# Shaping a nanobody against primosomal replication protein N

The starting design is a 122-residue nanobody that rests all three CDR loops against strands, loops and the C-terminal tail of primosomal replication protein N from a Gammaproteobacteria bacterium.

Target sequence: MVVNPGNGGQPDNQLVLTGQLLKSAEVRTTPAGIPIARFVIAHQSRRSEAGQVRDVECRMSVVASGQALSAAVRQQPPGTWLKVTGFLSRAGYRAPDLRVALHALKIETVEIPVE

Starting nanobody: QVQLQESGGGLVQAGGSLRLSCAASGTRLSWFTVGWYRQAPGKEREFVATINIEGDTNYADSVKGRFTISRDNAKNTVYLQMNSLKPEDTAVYYCAVVKYDYATSPANVAYWGQGTQVTVSS

Computed backbone of the complex, before any changes:
């Protein structure tokens, strides 16, 4: 693994995605007392790709670990617009290799882009 | 910038039906939770119905069973089918983009339409 000094010595793995919370987050607490919130955001936007404008959409599983992050999303009703900054990891031990989740480092409520 | 235009309002006798339409320009309504609100003379705007991006609906108790919200994504349009109309339904009806699902307060509206008058005579 190549270590980059400006990135804490780790390779880049960062995703920023804005979307709508589809359902209330499911919060479970580990035996160590650490809350973990799991939820899905639905992303929709328009993008230019190879000279073509198209509608793009995806649904992203998000994991928010710890008191602060889990509390931030637990208070949000479905349909709330969230900007999530974090990193990608395999969705779980048993998940197919290509199934990933966004592990949140930051969760922000954002305004609907119509204003 | 989103622009919302309501149509389909008018004068109807009690017990009648109307279908309101909300057309958008500058965006796709399928990306948002969309609602209908109404304002009778001298009263505050009140929640009528919402539909979210998954198609889940929510209705005010006063209209439940009589009104149906729906959307047609191909036409970029949201509808309010109003059946069994009562004089109490007389109001200006507004289409709205709402900040989150099941929001009912007008304070949680991000963007308002221009409104269309519905008048129900006895």
């Amino acid at each position: 693994m190549v270590v980059n000094p400006g990135n804490g010595g780790q390779p880049d793995n960062q995703l920023v995605l804005t979307g709508q919370l589809l359902k209330s987050a499911e919060v479970r607490t580990t035996p160590a007392g650490i809350p973990i919130a799991r939820f899905v955001i639905a992303h929709q936007s328009r993008r230019s790709e190879a000279g073509q404008v198209r509608d793009v959409e995806c649904r992203m599983s998000v994991v928010a670990s710890g008191q602060a992050l889990s509390a931030a999303v637990r208070q949000q009703p479905p349909g709330t617009w969230l900007k999530v900054t974090g990193f990608l990891s395999r969705a779980g031990y048993r998940a197919p290799d290509l199934r990933v989740a966004l592990h949140a480092l930051k969760i922000e409520t954002v305004e609907i882009p119509v204003e | 910038q989103v622009q919302l235009q309501e149509s389909g309002g008018g004068l109807v006798q009690a017990g009648g039906s109307l279908r309101l339409s909300c057309a958008a320009s500058g965006t796709r309504l399928s990306w948002f939770t969309v609602g209908w609100y109404r304002q009778a003379p001298g009263k505050e705007r009140e929640f009528v119905a919402t539909i979210n991006i998954e198609g889940d609906t929510n209705y005010a108790d006063s209209v439940k069973g009589r009104f149906t919200i729906s959307r047609d994504n191909a036409k970029n349009t949201v509808y309010l089918q109003m059946n069994s109309l009562k004089p109490e339904d007389t109001a200006v009806y507004y289409c709205a983009v709402v900040k989150y699902d099941y929001a009912t307060s007008p304070a949680n509206v991000a963007y308002w339409g221009q409104g269309t008058q519905v008048t129900v005579s006895s």

Numbering runs sequentially along each chain, without an antibody scheme. In CDR1, R28 pairs with target D55, W31 lies across target Q44, S45 and R46, and F32 meets target W81, I112 and V114. CDR2 faces target Q20, L22 and R59, while CDR3 covers target P77 to G79 and I112.

All structures and outcomes here are computed, so every statement about binding is a prediction from a modelled interface. Each candidate edits the baseline, the best nanobody so far.

## S30->R + Y100->W + A110->L

Q: S30 grazes target Q44, Y100 rests on target P77 and G79, and A110 meets target I112. What does enlarging all three do?

A: The candidate ranks worse. R30 gains salt bridges to target D55 and E57, and W100 and L110 keep the old partners. However, W31 loses a hydrogen bond to target Q20 and V97 leaves target I112, suggesting that added bulk shifts the fit.

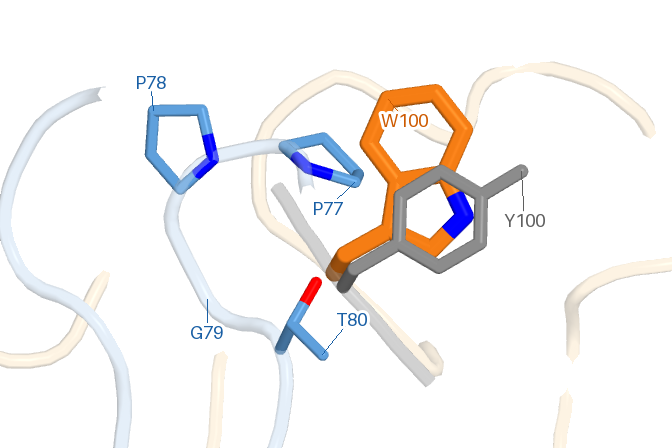
Y100->W beside target P77 to T80, with the old side chain gray, the new one orange and target residues blue. The close-ups each come from a single predicted structure, whose polar contacts are dashed; some don't hold up in repeat predictions, and the text doesn't count them.

## V97->L + Y100->K

Q: In CDR3, V97 touches target I112 and Y100 covers target P77 and G79. How do leucine and lysine compare?

A: Predicted binding is weaker. L97 only brushes target V114, and K100 keeps target P77 but loses G79. A flexible lysine may cover this patch less well than a flat ring.

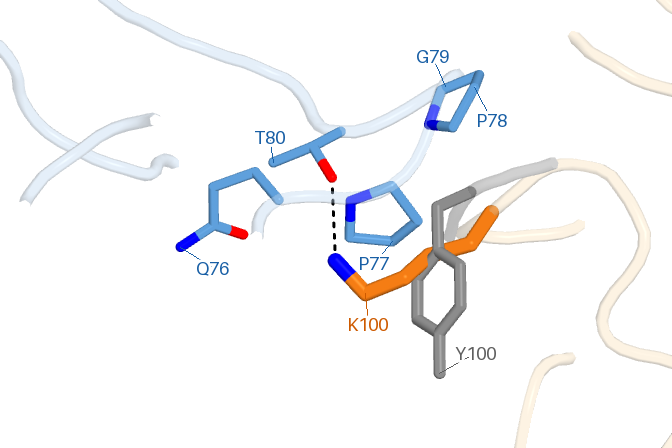
Y100->K beside target Q76 to T80.

## F32->K + E54->Q

Q: F32 sits against target W81, I112 and V114, while E54 in CDR2 touches target L22 and pairs with target R59. What follows from changing their charges?

A: This pair ranks better and becomes the baseline. K32 keeps target I112 and hydrogen-bonds to the backbone of target P113 and E115. Q54 trades the salt bridge for a bond to target L22's backbone. Binder T27 and R28 also bond to the tail, whose exposed backbone plausibly suits polar partners, though neither edit is tested alone.

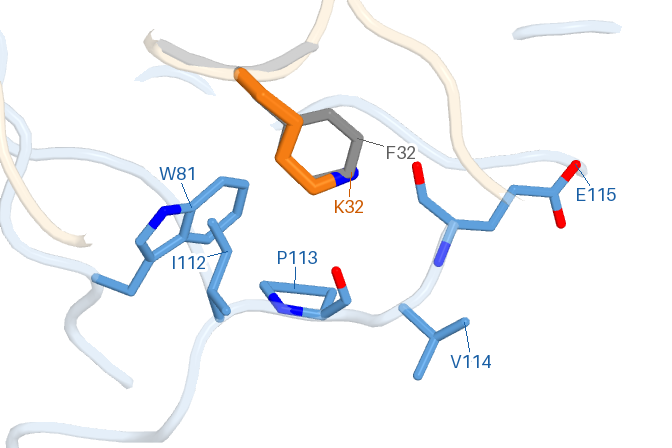
F32->K with target W81 and I112 to E115.

## G26->L + I53->H + Y100->S

Q: G26 skims target V114 and E115, I53 leans on target Q20 and L22, and Y100 covers target P77 and G79. How does this combination fare?

A: It ranks far worse, with no reliable placement on the target. Lost nonpolar contact at 53 and 100 is a possible cause.

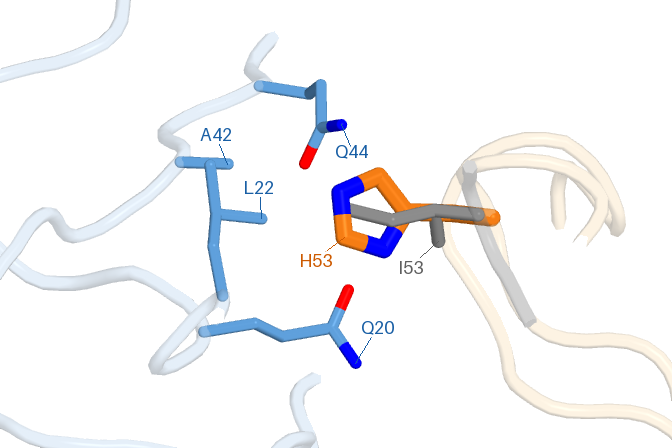
I53->H overlaid on the baseline pose, near target Q20 and L22.

## K32->F + I53->W

Q: K32 bonds to the backbone of target P113 and E115, and I53 contacts target Q20 and L22. What happens with aromatics at both?

A: Predicted binding is much weaker, and the pose is uncertain. Phenylalanine cannot make lysine's side-chain hydrogen bonds, but the starting design docks with F32, so the bulk of W53 is also suspect.

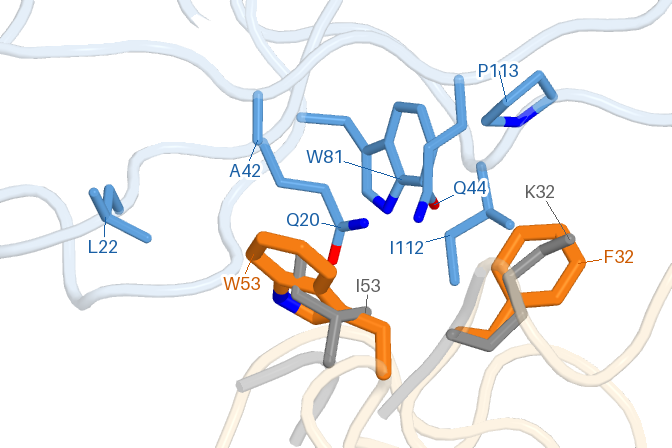
K32->F + I53->W with target Q20, L22, W81 and I112.

## T27->M + W31->Q

Q: T27 bonds to target V114's backbone, and W31 spreads over target Q44, S45, D55 and E115. Where do these CDR1 edits rank?

A: Far below the baseline, without a dependable pose. Glutamine probably cannot replace the broad surface that tryptophan lays across the strands, although M27 may contribute.

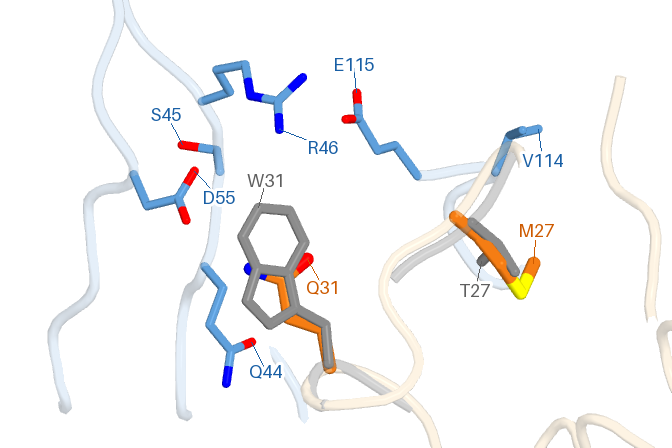
T27->M + W31->Q overlaid on the baseline pose, near target Q44 to R46, D55 and V114.

## T27->W + R28->F + Q54->D

Q: T27 and Q54 bond to the target backbone at V114 and L22, respectively. R28 pairs with target D55, close to target R46. What do two rings and an acid bring?

A: They bring much weaker predicted binding and no settled placement. Crowding beside the tail and lost polar contacts are both plausible.

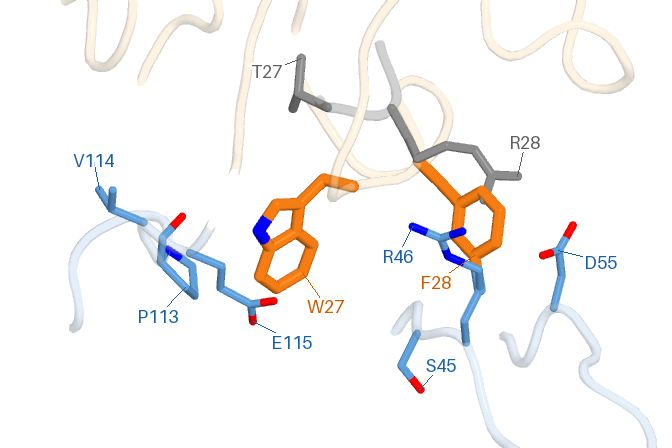
T27->W + R28->F with target R46, D55 and P113 to E115.

## R28->E + K32->N

Q: R28 lies near both positive R46 and negative D55 on the target, while K32 holds the target's tail. What if both positive charges go?

A: The design ranks far worse and cannot be placed with confidence. E28 may be repelled by target D55 and E115, and asparagine may be too short to reach the tail.

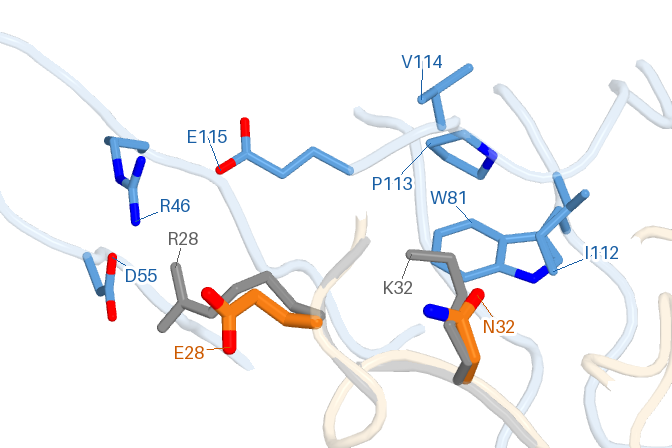
R28->E + K32->N overlaid on the baseline pose, near target R46, D55 and I112 to E115.

## T27->L + R28->T + V97->L

Q: T27 bonds to target V114, R28 engages target D55 and E115 beside R46, and V97 now only grazes target I112. How does this set compare?

A: Predicted binding is stronger, and all three edits enter the baseline. T28 hydrogen-bonds to target R46, L97 settles against target I112, and L27 has no consistent partner. G26 gains a backbone bond to target E115 as K32 loses its bond there. Relief of charge repulsion and fuller packing may both help.

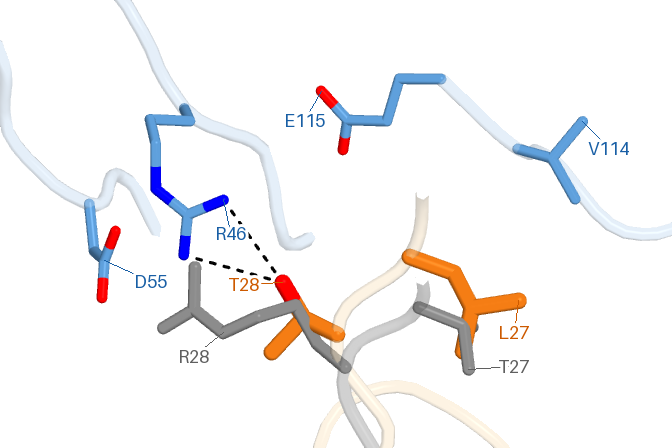
T27->L + R28->T with target R46, D55, V114 and E115.

## G26->M + K99->R

Q: G26 shares a backbone hydrogen bond with target E115, and K99 lightly touches target G79 to W81 and I112. What do larger residues change?

A: The ranking is essentially unchanged, so the baseline stays. R99 forms a salt bridge with target E111, while M26 loses the backbone bond. Gain and loss may cancel.

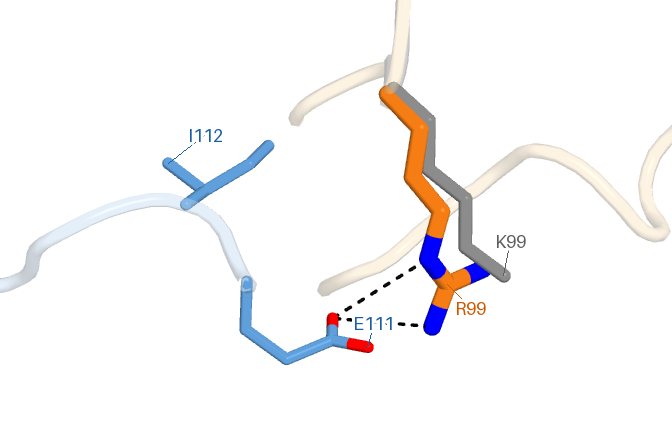
K99->R beside target E111 and I112.

## W31->T + V98->Y

Q: W31 covers target Q44 to R46 and D55, whereas V98 hardly reaches target I112. What comes of removing a ring from CDR1 and adding one to CDR3?

A: Predicted binding falls sharply, and no trustworthy pose emerges. As with Q31, losing tryptophan's broad face is a likely cause, though again a second edit is present.

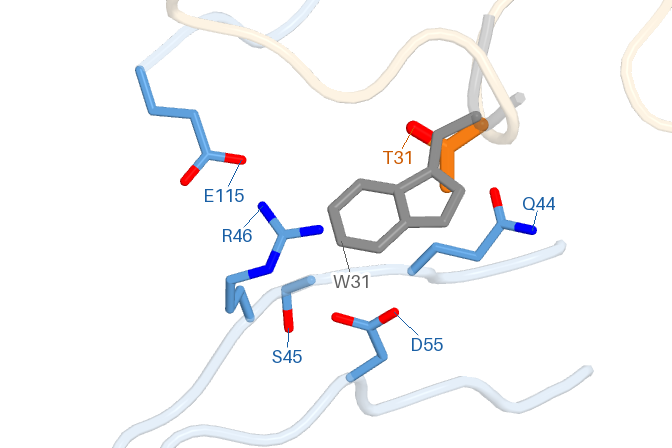
W31->T overlaid on the baseline pose, near target Q44 to R46 and D55.

## S30->N + V98->D + A110->D

Q: S30 has no regular partner, V98 skims target I112, and A110 rests against it. How do more polar side chains fare?

A: They rank far worse, leaving the placement unresolved. Aspartates probably suit neither the hydrophobic target I112 nor its acidic neighbour E111.

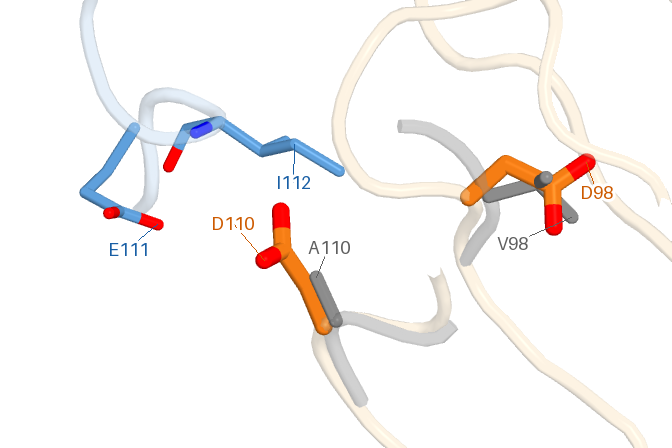
V98->D + A110->D overlaid on the baseline pose, near target E111 and I112.

## I53->A + Y100->S

Q: I53 contacts target Q20 and L22, and Y100 contacts target P77 and G79. What does trimming both do?

A: Expected binding is much weaker, with no clear docking arrangement. The small side chains likely leave both patches uncovered.

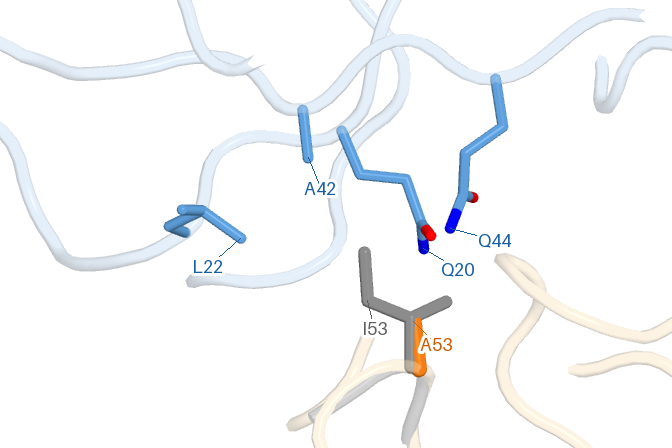
I53->A overlaid on the baseline pose, near target Q20 and L22.

## I53->L + Y100->G

Q: What if I53, against target Q20 and L22, keeps its size while Y100, against target P77 and G79, loses its side chain?

A: This also ranks far worse and lacks a credible pose. Leucine is the milder edit, so suspicion falls on the missing ring, although branching at 53 could matter too.

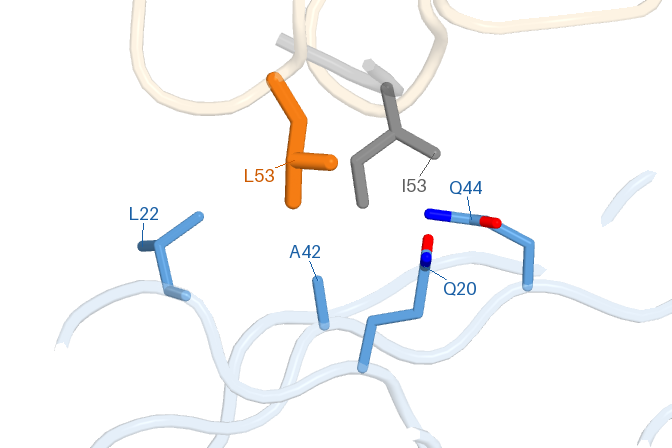
I53->L with target Q20, L22, A42 and Q44.

## Y100->K + D101->P

Q: Y100 lies on target P77 and G79, and D101 makes a backbone-to-backbone hydrogen bond with target P78. How does CDR3 respond?

A: Predicted binding drops steeply, and the pose is undetermined. Proline has no backbone NH and restricts loop shape, which may explain why K100 docks in an earlier candidate but not here.

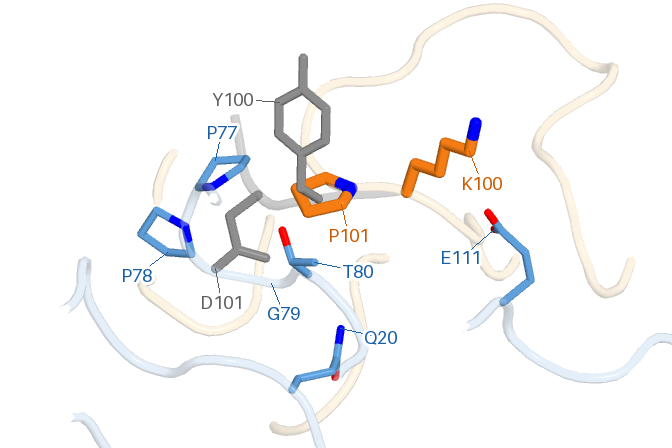
Y100->K + D101->P beside target P77 to T80.

## Q54->H + Y100->I

Q: Q54 rests on target L22, and Y100 on target P77 and G79. Where do histidine and isoleucine leave the design?

A: It ranks far worse, with no reliable contacts to inspect. Hydrophobicity alone may not suffice at 100, but H54 could also be responsible.

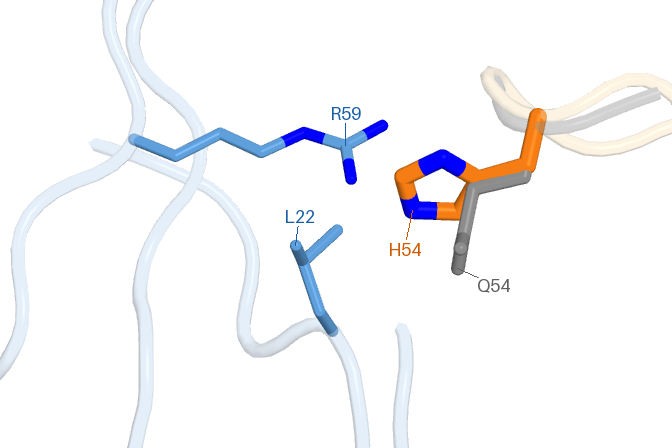
Q54->H overlaid on the baseline pose, near target L22 and R59.

## T28->R + L97->V

Q: T28 bonds to target R46, and L97 presses against target I112. What happens when both revert while L27 stays?

A: Predicted binding is weaker. R28 forms salt bridges with target D55 and E115 but again sits near target R46. V97 scarcely reaches target I112, and binder T33 loses a hydrogen bond to target Q20. Thus T28, L97 or both appear to matter.

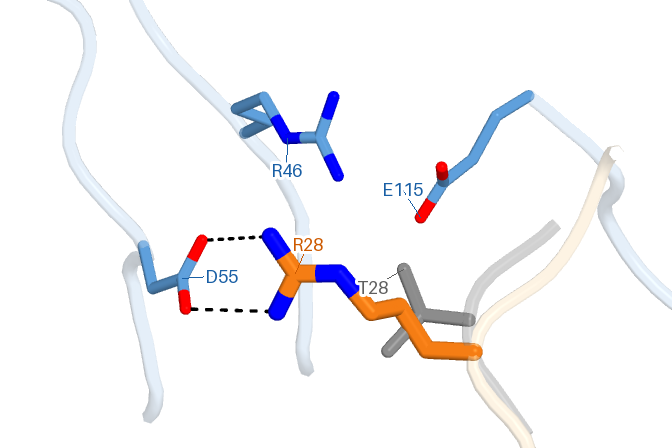
T28->R with target R46, D55 and E115.

## T33->V + L97->V + D101->N

Q: T33 hydrogen-bonds to target Q20, L97 meets target I112, and D101 lies against target P78 and G79. What is the effect of these similarly shaped replacements?

A: The candidate ranks far worse and finds no convincing placement. V33 lacks threonine's hydroxyl, V97 is shorter and N101 is uncharged, but their effects cannot be separated.

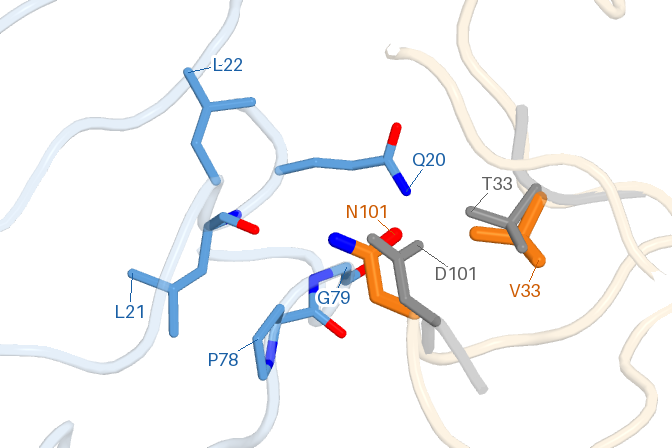
T33->V + D101->N overlaid on the baseline pose, near target Q20, P78 and G79.

## The resulting design and what the target favors

The best design carries T27->L + R28->T + F32->K + E54->Q + V97->L. It ranks far better than the start, and its predicted interface is moderately confident.

Final nanobody: QVQLQESGGGLVQAGGSLRLSCAASGLTLSWKTVGWYRQAPGKEREFVATINIQGDTNYADSVKGRFTISRDNAKNTVYLQMNSLKPEDTAVYYCALVKYDYATSPANVAYWGQGTQVTVSS

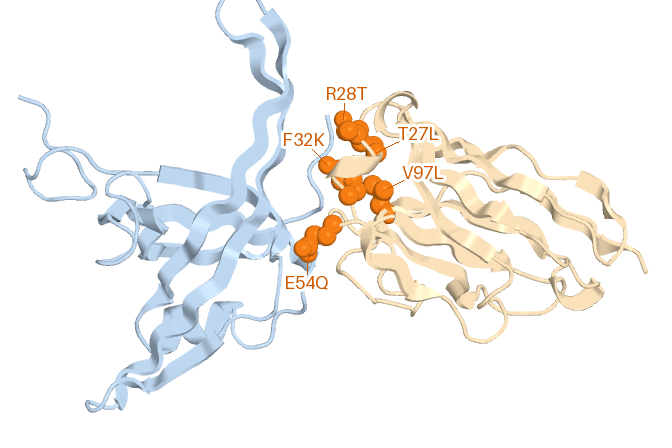
The final complex, with the target pale blue, the binder pale orange and side chains that differ from the start as orange spheres.

Because every candidate combines edits, preferences at single positions remain inferences. In CDR1, the predictions favor a small, neutral hydrogen-bonding residue at 28 beside target R46, tryptophan at 31 across the strands, and threonine at 33 facing target Q20. Lysine at 32 and the backbone of G26 hold the backbone of the target's tail.

In CDR2, they favor isoleucine at 53 and glutamine at 54 against target L22. In CDR3, they favor tyrosine at 100 and the backbone bond of D101 along target P77 to G79. Nonpolar L97 and A110 surround target I112, while V2 and Y111 cover target V114.

The predictions argue against shrinking W31, replacing I53 or Y100, putting proline at 101, and placing acids near target I112. Extra salt bridges do not reliably improve the ranking, particularly when packing or hydrogen bonds are lost in exchange.